Antibody mutations against ribosomal protein bL21

This site on large ribosomal subunit protein bL21 poses a mixed chemical problem: its strands display aliphatic and aromatic side chains among lysines, glutamines and open backbone groups. An antibody has to cover the nonpolar patches while accommodating their polar neighbors. All structures and binding effects here are computed, not measured.

Target: MFAVIESKGFQYVVTKGQKIKIPAIIAEKGKEVEFDKVLMIKDNGKTLVGKPYVEGAKVKGIVKECGRFPKIVVFKFIRKEKYRRKRGHHQAFCEVEITSIQR

Starting antibody Fv: VH: QVQLVQSGAEVKKPGASVKVSCKASGYTSDLYLMHWVRQAPGQGLEWMGRIWSEIPLPKYAPRLQDRVTMTRDTSTSTVYMELSSLRSEDTAVYYCARSEPQGPIDYWGQGTTVTVSS VL: DVVMTQSPLSLPVTLGQPASISCKSSQSLLHFDGNTYLHWFQQRPGQSPRRLIYKVSNRDSGVPDRFSGSGSGTDFTLKISRVEAEDVGVYYCMQNLQQTSTFGQGTRLEIK

Folding the sequences together gives this model.
């Protein structure tokens, strides 16, 4: 059994027990999260396809951890080059383990 | 082995529409994305959009979204790209190309030449 | 839209010499999953494109080890350690963040 879910503009193909990384959420480690934007579920040859979402379908997971990726430094130069501004970007994510796919 | 076989060359007049087919065979995956990429003579590659193999949710390049339609027939493993209101600048080779849902394009069709001339 | 800029656009190279192609993106290609979604394609004259390198530095099956990719963030490089006659063609970088794609303009590699 697998499902296709959508969360914060990203689409994921998931199975029970799979870990995925999503954009950071406000949640503690061990908190349950729910994905109700389920585009498709396939189970033993049976396929449910949403229009766009499968009604009543839910995918649940547990937050395992959240983290950040390295900064990406962008330099900008201002007129006459007397001012330089260092600008860092942090990408934050949460790792979620899929615990159930409910049709 | 995965193979993508496209329909044959087409000659169209300005203002007409063209519909190109892409049949997939040799698959080991139930779910994939099918992309359409075109290349005008002497020019680079332009991504036109993609559609899921099993989900009727296409995504189109913004520059083409008003003129392109992508559809699928899952029973024949065939994807279609239709481009309407053709102009001479739409003269190009049109490729279908496949990817895994989380991956880049990995297989390409042979290309279909579409010529738009009066 | 993510803009992909390649340089040079034309690259004449002597057989057996190294070649280097630059690709720059208008925004970071780092995904939340920790992967960087930058890929390289080769198009030989009269042929469909083929994938050479995926996710910055991973060579596709059957690609000679003289091809290598590197880079991070917004700046990427494809290198050919020793150019062979069969390497003639156009090379494209491509990004597919969020399941949409943008190609660079292409770099035409020719033997001089």
């Amino acid at each position: 059994m697998f499902a296709v879910i959508e969360s914060k503009g990203f689409q994921y193909v998931v199975t029970k027990g799979q870990k995925i990384k999503i954009p950071a959420i406000i949640a503690e480690k061990g908190k349950e999260v729910e994905f109700d934007k389920v585009l498709m579920i396939k189970d033993n040859g049976k396929t449910l396809v949403g229009k766009p979402y499968v009604e009543g379908a839910k995918v649940k997971g547990i937050v395992k951890e959240c983290g950040r990726f390295p900064k990406i430094v962008v330099f900008k130069f201002i007129r006459k080059e007397k001012y330089r501004r260092k600008r860092g970007h942090h990408q934050a994510f949460c790792e979620v383990e899929i615990t159930s796919i409910q049709r | 082995q995965v193979q993508l076989v496209q329909s044959g060359a087409e000659v169209k007049k300005p203002g007409a529409s063209v519909k190109v087919s892409c049949k997939a065979s040799g698959y080991t995956s139930d779910l994939y994305l099918m992309h359409w990429v075109r290349q005008a003579p002497g020019q680079g590659l332009e991504w036109m959009g993609r559609i899921w193999s099993e989900i009727p949710l296409p995504k189109y390049a913004p520059r083409l979204q008003d003129r392109v339609t992508m559809t699928r027939d899952t029973s024949t493993s065939t994807v279609y790209m239709e481009l309407s209101s053709l102009r001479s600048e739409d003269t190009a080779v049109y490729y279908c190309a496949r990817s895994e849902p989380q991956g880049p394009i990995d297989y390409w069709g042979q290309g279909t030449t579409v010529t738009v001339s009066s | 839209d993510v803009v992909m800029t390649q340089s040079p656009l034309s690259l004449p190279v002597t057989l057996g010499q190294p070649a280097s192609i630059s690709c720059k993106s208008s925004q970071s290609l780092l995904h939340f999953d920790g992967n960087t979604y930058l890929h390289w394609f080769q198009q030989r004259p009269g042929q469909s494109p083929r994938r050479l390198i995926y996710k910055v530095s991973n060579r596709d099956s059957g690609v000679p080890d003289r091809f290598s990719g590197s880079g991070s963030g917004t700046d990427f490089t494809l290198k050919i350690s020793r150019v062979e006659a069969e390497d003639v063609g156009v090379y494209y970088c491509m990004q597919n963040l969020q399941q949409t794609s943008t190609f660079g303009q292409g770099t035409r590699l020719e033997i001089k």

Numbering is sequential along each chain. Antibody residues are introduced as heavy-chain or light-chain, and the residues they contact belong to the target. Each trial is compared with the parent sequence, the best design so far.

1. Heavy-chain Asp30→Gln replaces a salt-bridge partner of Lys42, while light-chain Ser28→Arg, Leu30→Ile and Asp33→Leu alter residues that respectively graze Ile72, rest on Phe69, and brush Lys21 and Phe69. The score is essentially unchanged, so the parent sequence stays. In a shifted pose, light-chain Leu33 meets Lys21 and Phe93, but the other new residues find no lasting partner. Gains and losses may cancel.

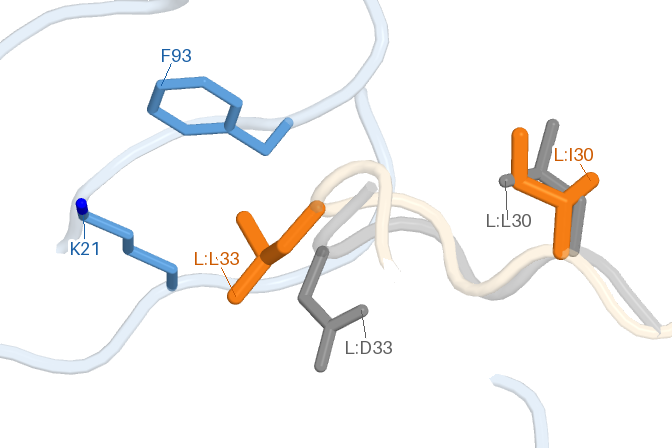
Light-chain Asp33→Leu and Leu30→Ile with target Lys21 and Phe93, showing old side chains in gray, new ones in orange and target residues in blue. These views use one predicted model apiece and draw its polar contacts as dashes; a bond that most other predictions lack is treated as absent in the text.

2. Light-chain Ser28→Leu enlarges a residue that only grazes Ile72. The calculation favors it, and it enters the parent sequence. The leucine lies against Ile72, Val74 and His89, and light-chain Gln98 and Gln99 gain hydrogen bonds to the Gly9 backbone and Gln11. Both kinds of contact plausibly help in this background.

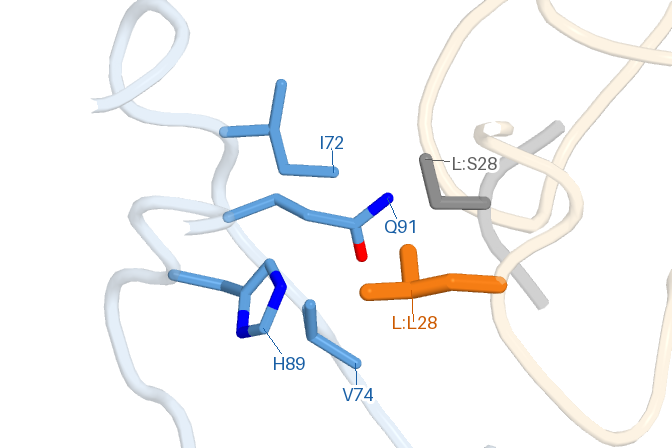
Light-chain Ser28→Leu with target Ile72, Val74 and His89.

3. Heavy-chain Glu54→Leu changes a residue skirting Met40 and Val49, and light-chain Phe32→Met replaces a ring lying against Phe10, Lys21 to Pro23, and Gln91 to Phe93. The pair is superior by the score and is carried forward. The pose shifts, with the leucine on Met40 and the methionine against Lys21, Pro23, Phe69 and Phe93, its backbone hydrogen-bonded to Lys21. Better nonpolar matching is a likely reason, though this trial cannot divide the credit.

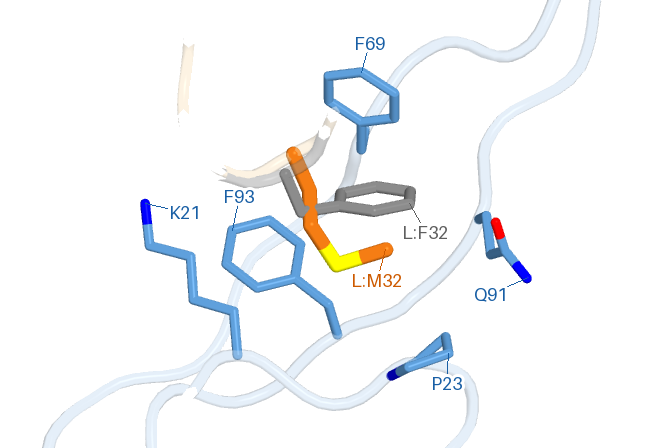
Light-chain Phe32→Met with target Lys21, Pro23, Phe69 and Phe93.

4. Heavy-chain Leu31→Gly, Leu54→Asp and Pro101→Val change residues covering Phe2, Val13 and Met40; light-chain Gln99→Tyr replaces a hydrogen-bond partner of the Gln11 backbone. The variant is strongly disfavored by the calculation. No reliable pose emerges, perhaps because two leucines are stripped from the nonpolar patch.

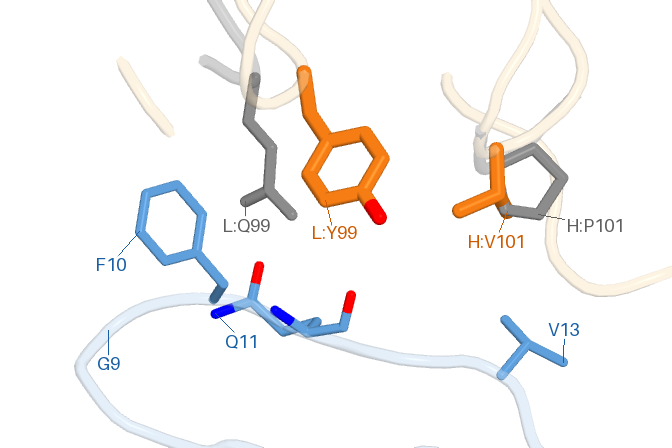
Light-chain Gln99→Tyr and heavy-chain Pro101→Val, overlaid on the parent pose near target Gln11 and Val13.

5. Light-chain Tyr37→Leu and Asn96→Asp alter residues without persistent target contacts. The result is inferior by the score. Neither replacement engages the target, but the backbone hydrogen bond between light-chain Ser26 and target Val74 disappears, suggesting an indirect effect on loop shape.

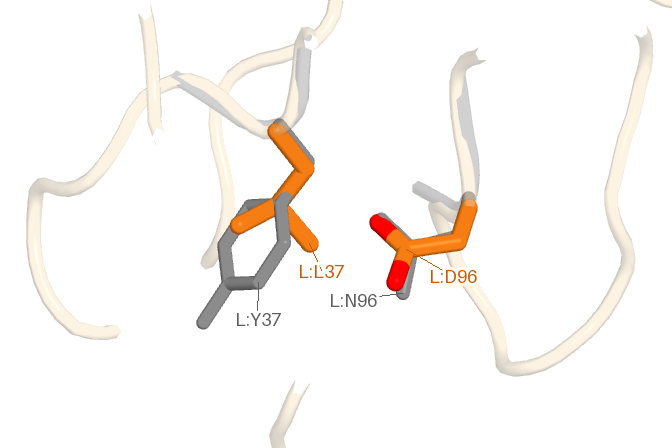
Light-chain Tyr37→Leu and Asn96→Asp, with no target residue close enough to draw.

6. Heavy-chain Leu54→Phe changes the contact with Met40. Light-chain Leu28→Phe, His31→Phe and Met32→Asp change residues on Ile72, near Phe69 and in the Pro23–Phe93 patch, respectively. The combination is far inferior by the score. The pose moves, heavy-chain Phe54 hardly reaches Met40, and the aspartate keeps only Phe69. A short carboxylate probably suits that largely nonpolar patch poorly.

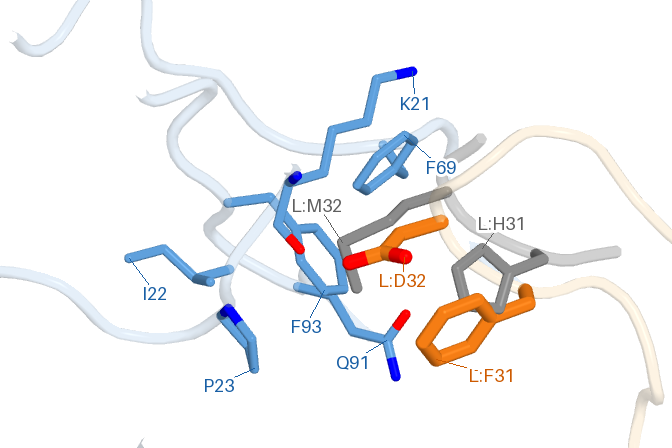
Light-chain Met32→Asp and His31→Phe with target Pro23, Phe69 and Phe93.

7. Light-chain Leu28→Tyr, Leu30→Ser, His31→Leu and Gln99→Ile replace residues touching Ile72, Phe69 and the Gln11 backbone. The calculation strongly disfavors them. The new leucine finds Phe10, but the others make only glancing contacts, so lost packing and the missing hydrogen bond may outweigh that gain.

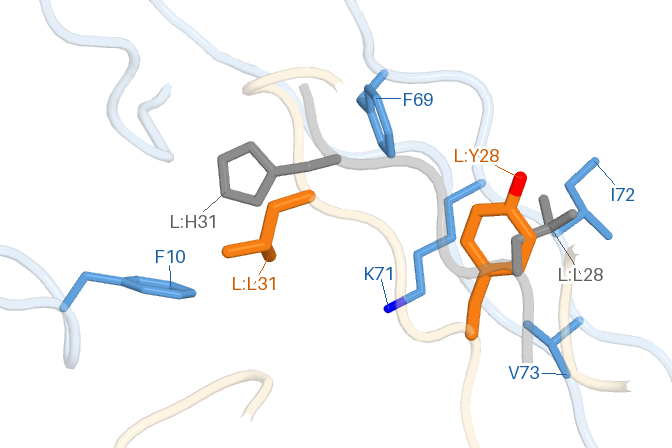
Light-chain Leu28→Tyr and His31→Leu with target Phe10, Phe69 and Ile72.

8. Light-chain Tyr37→Leu, at a position with no steady target partner, is tried alone. It is inferior by the score. The leucine also stays clear of the target, while contacts elsewhere rearrange and the Val74 backbone bond is again lost. Direct contacts do not explain the result.

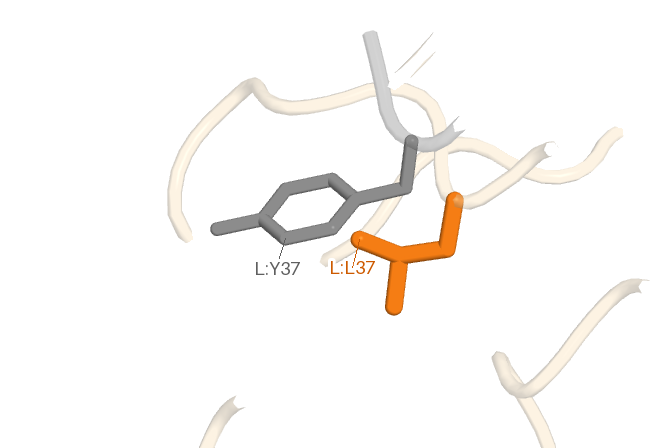
Light-chain Tyr37→Leu, with no target residue in drawing range.

9. Heavy-chain Arg50→Asn, Ile55→Met and Leu57→Phe alter residues around Val4, Gln11, Leu39 and Met40; light-chain Gln98→Met alters one on Phe10. By the score, this set is far inferior. Both methionines extend their contacts, but the phenylalanine moves to Val49 and Pro52 as the pose shifts. The light chain loses its Val74 bond and a Phe69 contact, so local gains may come at the expense of overall fit.

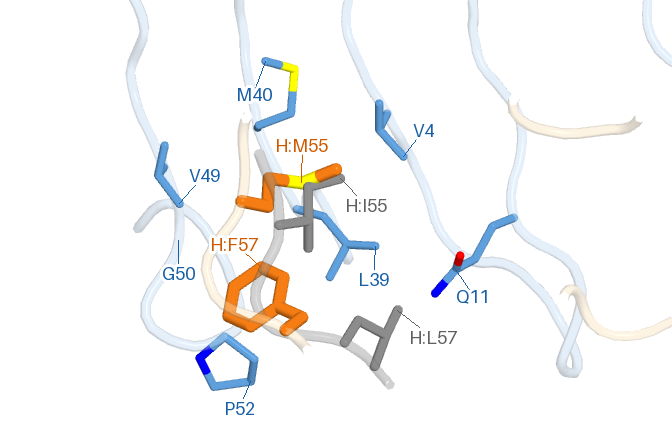
Heavy-chain Ile55→Met and Leu57→Phe with target Leu39, Met40, Val49 and Pro52.

10. Light-chain Leu28→Ser shortens the residue on Ile72, accompanied by Tyr37→Leu away from the target. The score is about level, and the parent sequence is retained. Neither new residue holds a target contact. Comparison with trial 8 suggests that the serine offsets the other mutation's cost, for reasons the contacts do not reveal.

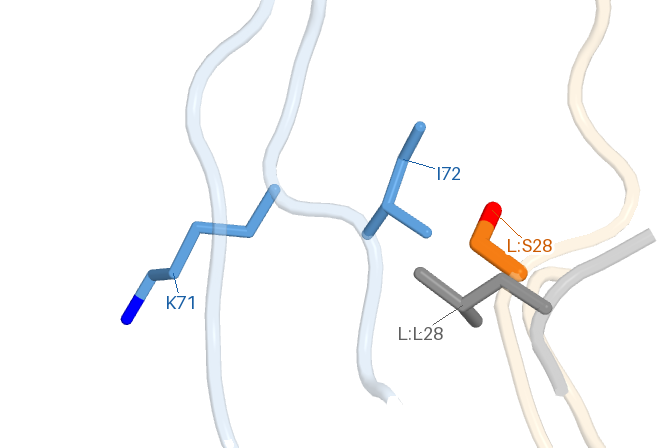
Light-chain Leu28→Ser with target Lys71 and Ile72.

11. Heavy-chain Leu54→Glu restores the starting residue at the Met40 contact. This single mutation is strongly disfavored by the calculation. Glutamate still reaches Met40, but the pose shifts, and heavy-chain Leu31 and Trp52 both leave Val13. The likely problem is the cost of taking a charge out of water beside a nonpolar side chain.

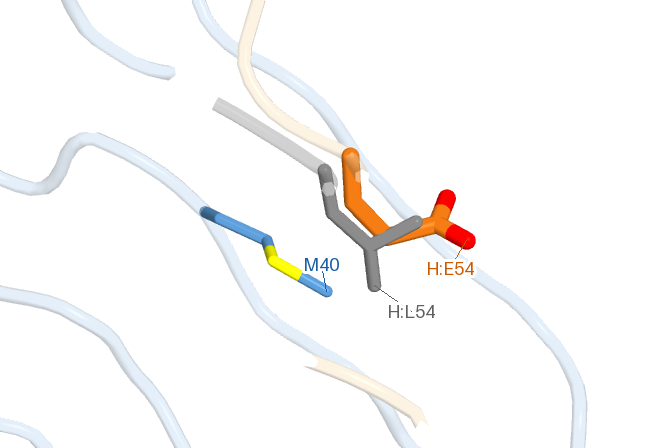
Heavy-chain Leu54→Glu with target Met40.

12. Heavy-chain Trp52→His shrinks the ring on Val4, Gln11 and Val13. Light-chain His31→Tyr, Met32→Val and Gln99→Val change residues near Phe69, in the Pro23–Phe93 patch and bonded to Gln11. The variant proves far inferior by the score. Histidine hydrogen-bonds to Gln11 and tyrosine to Tyr12, but heavy-chain Leu54 and Ile55 leave Met40 in the altered pose. The new bonds apparently cannot repay the lost packing.

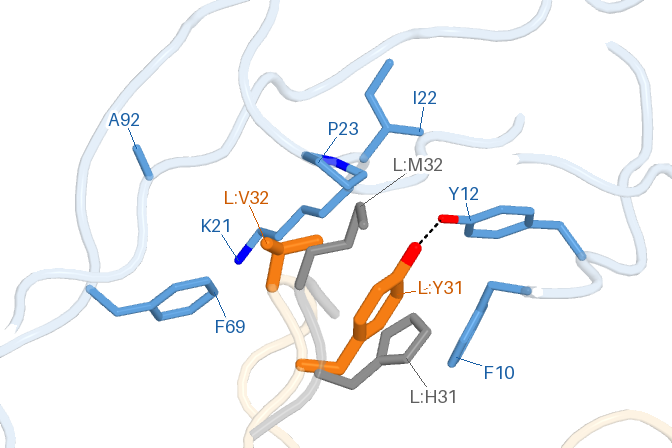
Light-chain Met32→Val and His31→Tyr with target Phe10, Tyr12 and Pro23.

13. Heavy-chain Leu31→Glu, Leu54→Ile and Ile55→Ala change residues covering Phe2, Val4, Val13, Leu39 and Met40; light-chain Met32→Gly changes the one on Pro23 and Phe93. The calculation disfavors this heavily and yields no dependable pose. Reduced nonpolar surface on both chains is a plausible cause.

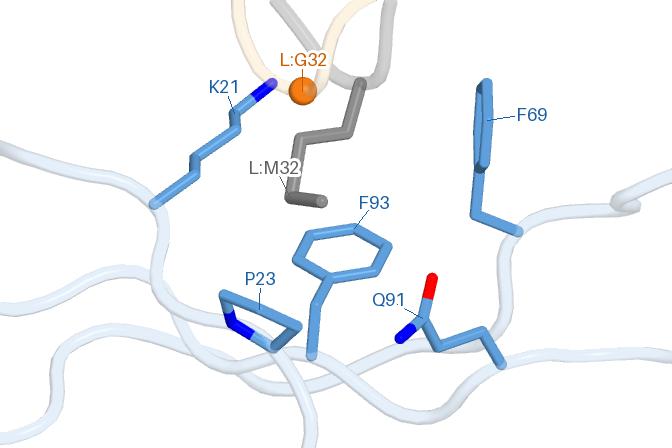
Light-chain Met32→Gly, overlaid on the parent pose near target Pro23, Phe69 and Phe93.

14. Heavy-chain Trp52→Ser and Leu57→Val replace residues on Val4, Gln11, Val13 and Leu39; light-chain Gln27→Tyr and His31→Trp enlarge residues brushing Ile72 and Phe69. The outcome is far inferior by the score. The antibody cannot be placed with confidence, and the added rings probably fail to replace the lost heavy-chain packing.

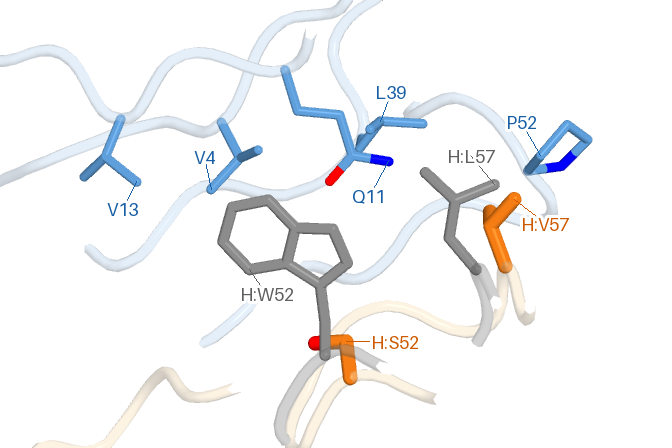
Heavy-chain Trp52→Ser and Leu57→Val with target Val4, Gln11, Val13 and Leu39.

15. Light-chain Met32→Phe restores the starting ring where methionine touches Lys21, Pro23, Phe69 and Phe93, and Ser101→Leu changes a noncontacting residue on the same chain. The pair is disfavored by the calculation. The ring settles on Phe10, Ile22, Pro23 and Gln91 without the Lys21 hydrogen bond, while the leucine finds no partner. Flexible methionine may fit better, although its effect is not isolated.

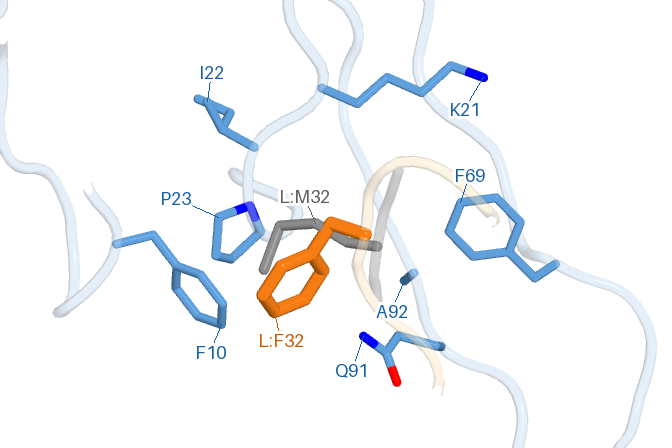
Light-chain Met32→Phe with target Phe10, Ile22, Pro23 and Gln91.

16. Heavy-chain Asp30→Tyr and light-chain Gln99→Tyr replace the polar partners of Lys42 and the Gln11 backbone. This design is far inferior by the score. The first ring lies on Phe2 and Lys42 and the second on Gln11, but heavy-chain Leu31 leaves Phe2 and Val13. The rings may sacrifice polar bonds while displacing neighboring contacts.

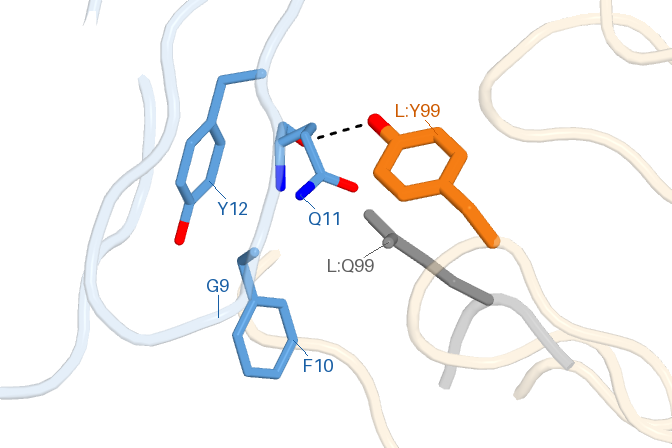
Light-chain Gln99→Tyr with target Gly9, Phe10, Gln11 and Tyr12.

17. Heavy-chain Arg50→Asn and Pro58→Ala join light-chain Leu28→Ser and Ser101→Leu. The old arginine grazes Gln11, the old leucine rests on Ile72, and the other two lack steady contacts. The calculation favors the set, which becomes the parent sequence. Light-chain Ser28 forms a backbone-to-backbone hydrogen bond with Ile72, and light-chain Gln99 switches its bond to the Gly9 backbone. The other three replacements hold no target contact. Improved backbone pairing may contribute, but no single mutation can be credited.

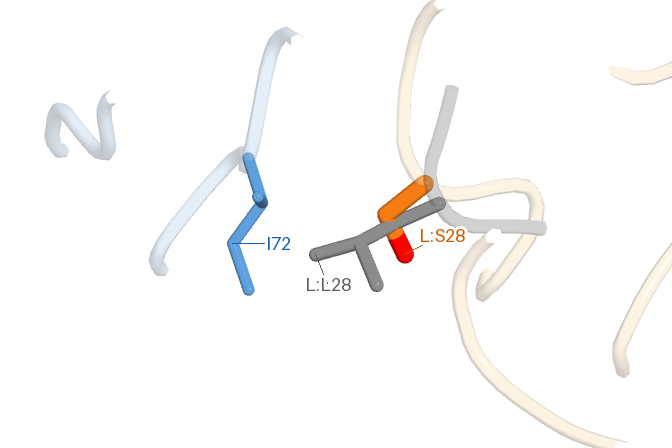
Light-chain Leu28→Ser with target Ile72.

18. Heavy-chain Trp52→Arg alone replaces the ring spanning Val4, Gln11 and Val13. It is strongly disfavored by the calculation. No trustworthy pose remains, suggesting that a flexible cation cannot substitute for a broad ring over the two valines.

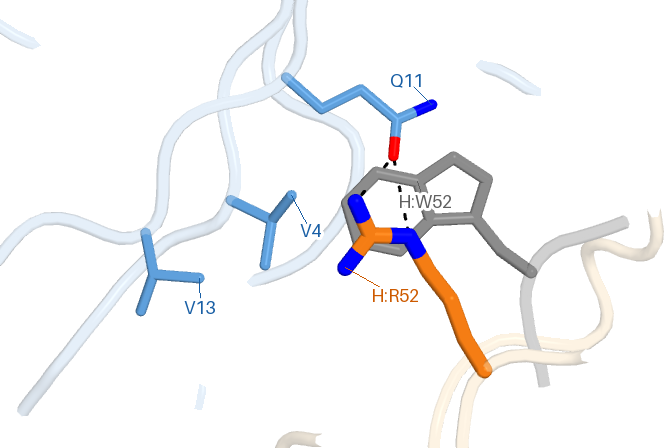
Heavy-chain Trp52→Arg with target Val4, Gln11 and Val13.

The best design comes from trial 17. It carries heavy-chain Arg50→Asn, Glu54→Leu and Pro58→Ala with light-chain Phe32→Met and Ser101→Leu; light-chain position 28 is serine again. It is far superior to the start by the score, and its predicted interface is moderately confident.

Final antibody Fv: VH: QVQLVQSGAEVKKPGASVKVSCKASGYTSDLYLMHWVRQAPGQGLEWMGNIWSLIPLAKYAPRLQDRVTMTRDTSTSTVYMELSSLRSEDTAVYYCARSEPQGPIDYWGQGTTVTVSS VL: DVVMTQSPLSLPVTLGQPASISCKSSQSLLHMDGNTYLHWFQQRPGQSPRRLIYKVSNRDSGVPDRFSGSGSGTDFTLKISRVEAEDVGVYYCMQNLQQTLTFGQGTRLEIK

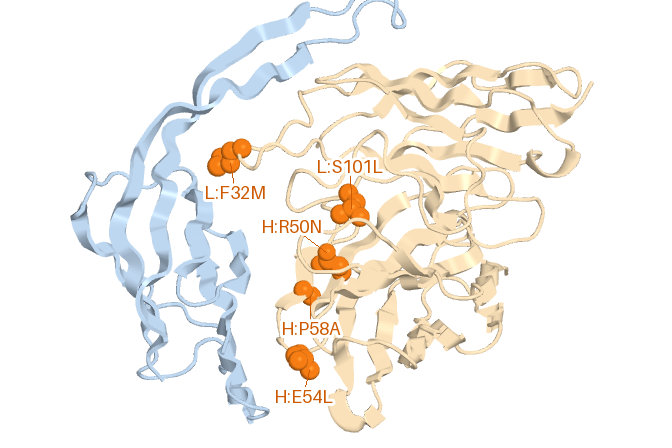
The final complex, with the target in pale blue, the antibody in pale orange and side chains differing from the start as orange spheres.

The predictions favor nonpolar heavy-chain coverage of target Phe2, Val4, Val13, Leu39 and Met40. Single mutations give the clearest support to a broad aromatic at heavy-chain position 52 and leucine at 54; heavy-chain Leu31, Ile55 and Pro101 complete the patch. At its edges, heavy-chain Asp30 pairs with Lys42, and heavy-chain Leu57 and Lys59 meet Gln11.

The favored model also places flexible light-chain Met32 among Lys21, Pro23, Phe69 and Phe93, with light-chain Leu30 on Phe69. Light-chain Ser26, Ser28 and Gln99 hydrogen-bond to the target backbone at Val74, Ile72 and Gly9, and light-chain Asp75 pairs with Arg84. The predictions disfavor the charges tried at heavy-chain positions 52 and 54. Less directly, the combined mutations argue against shrinking the nonpolar anchors or exchanging polar partners for bulky rings.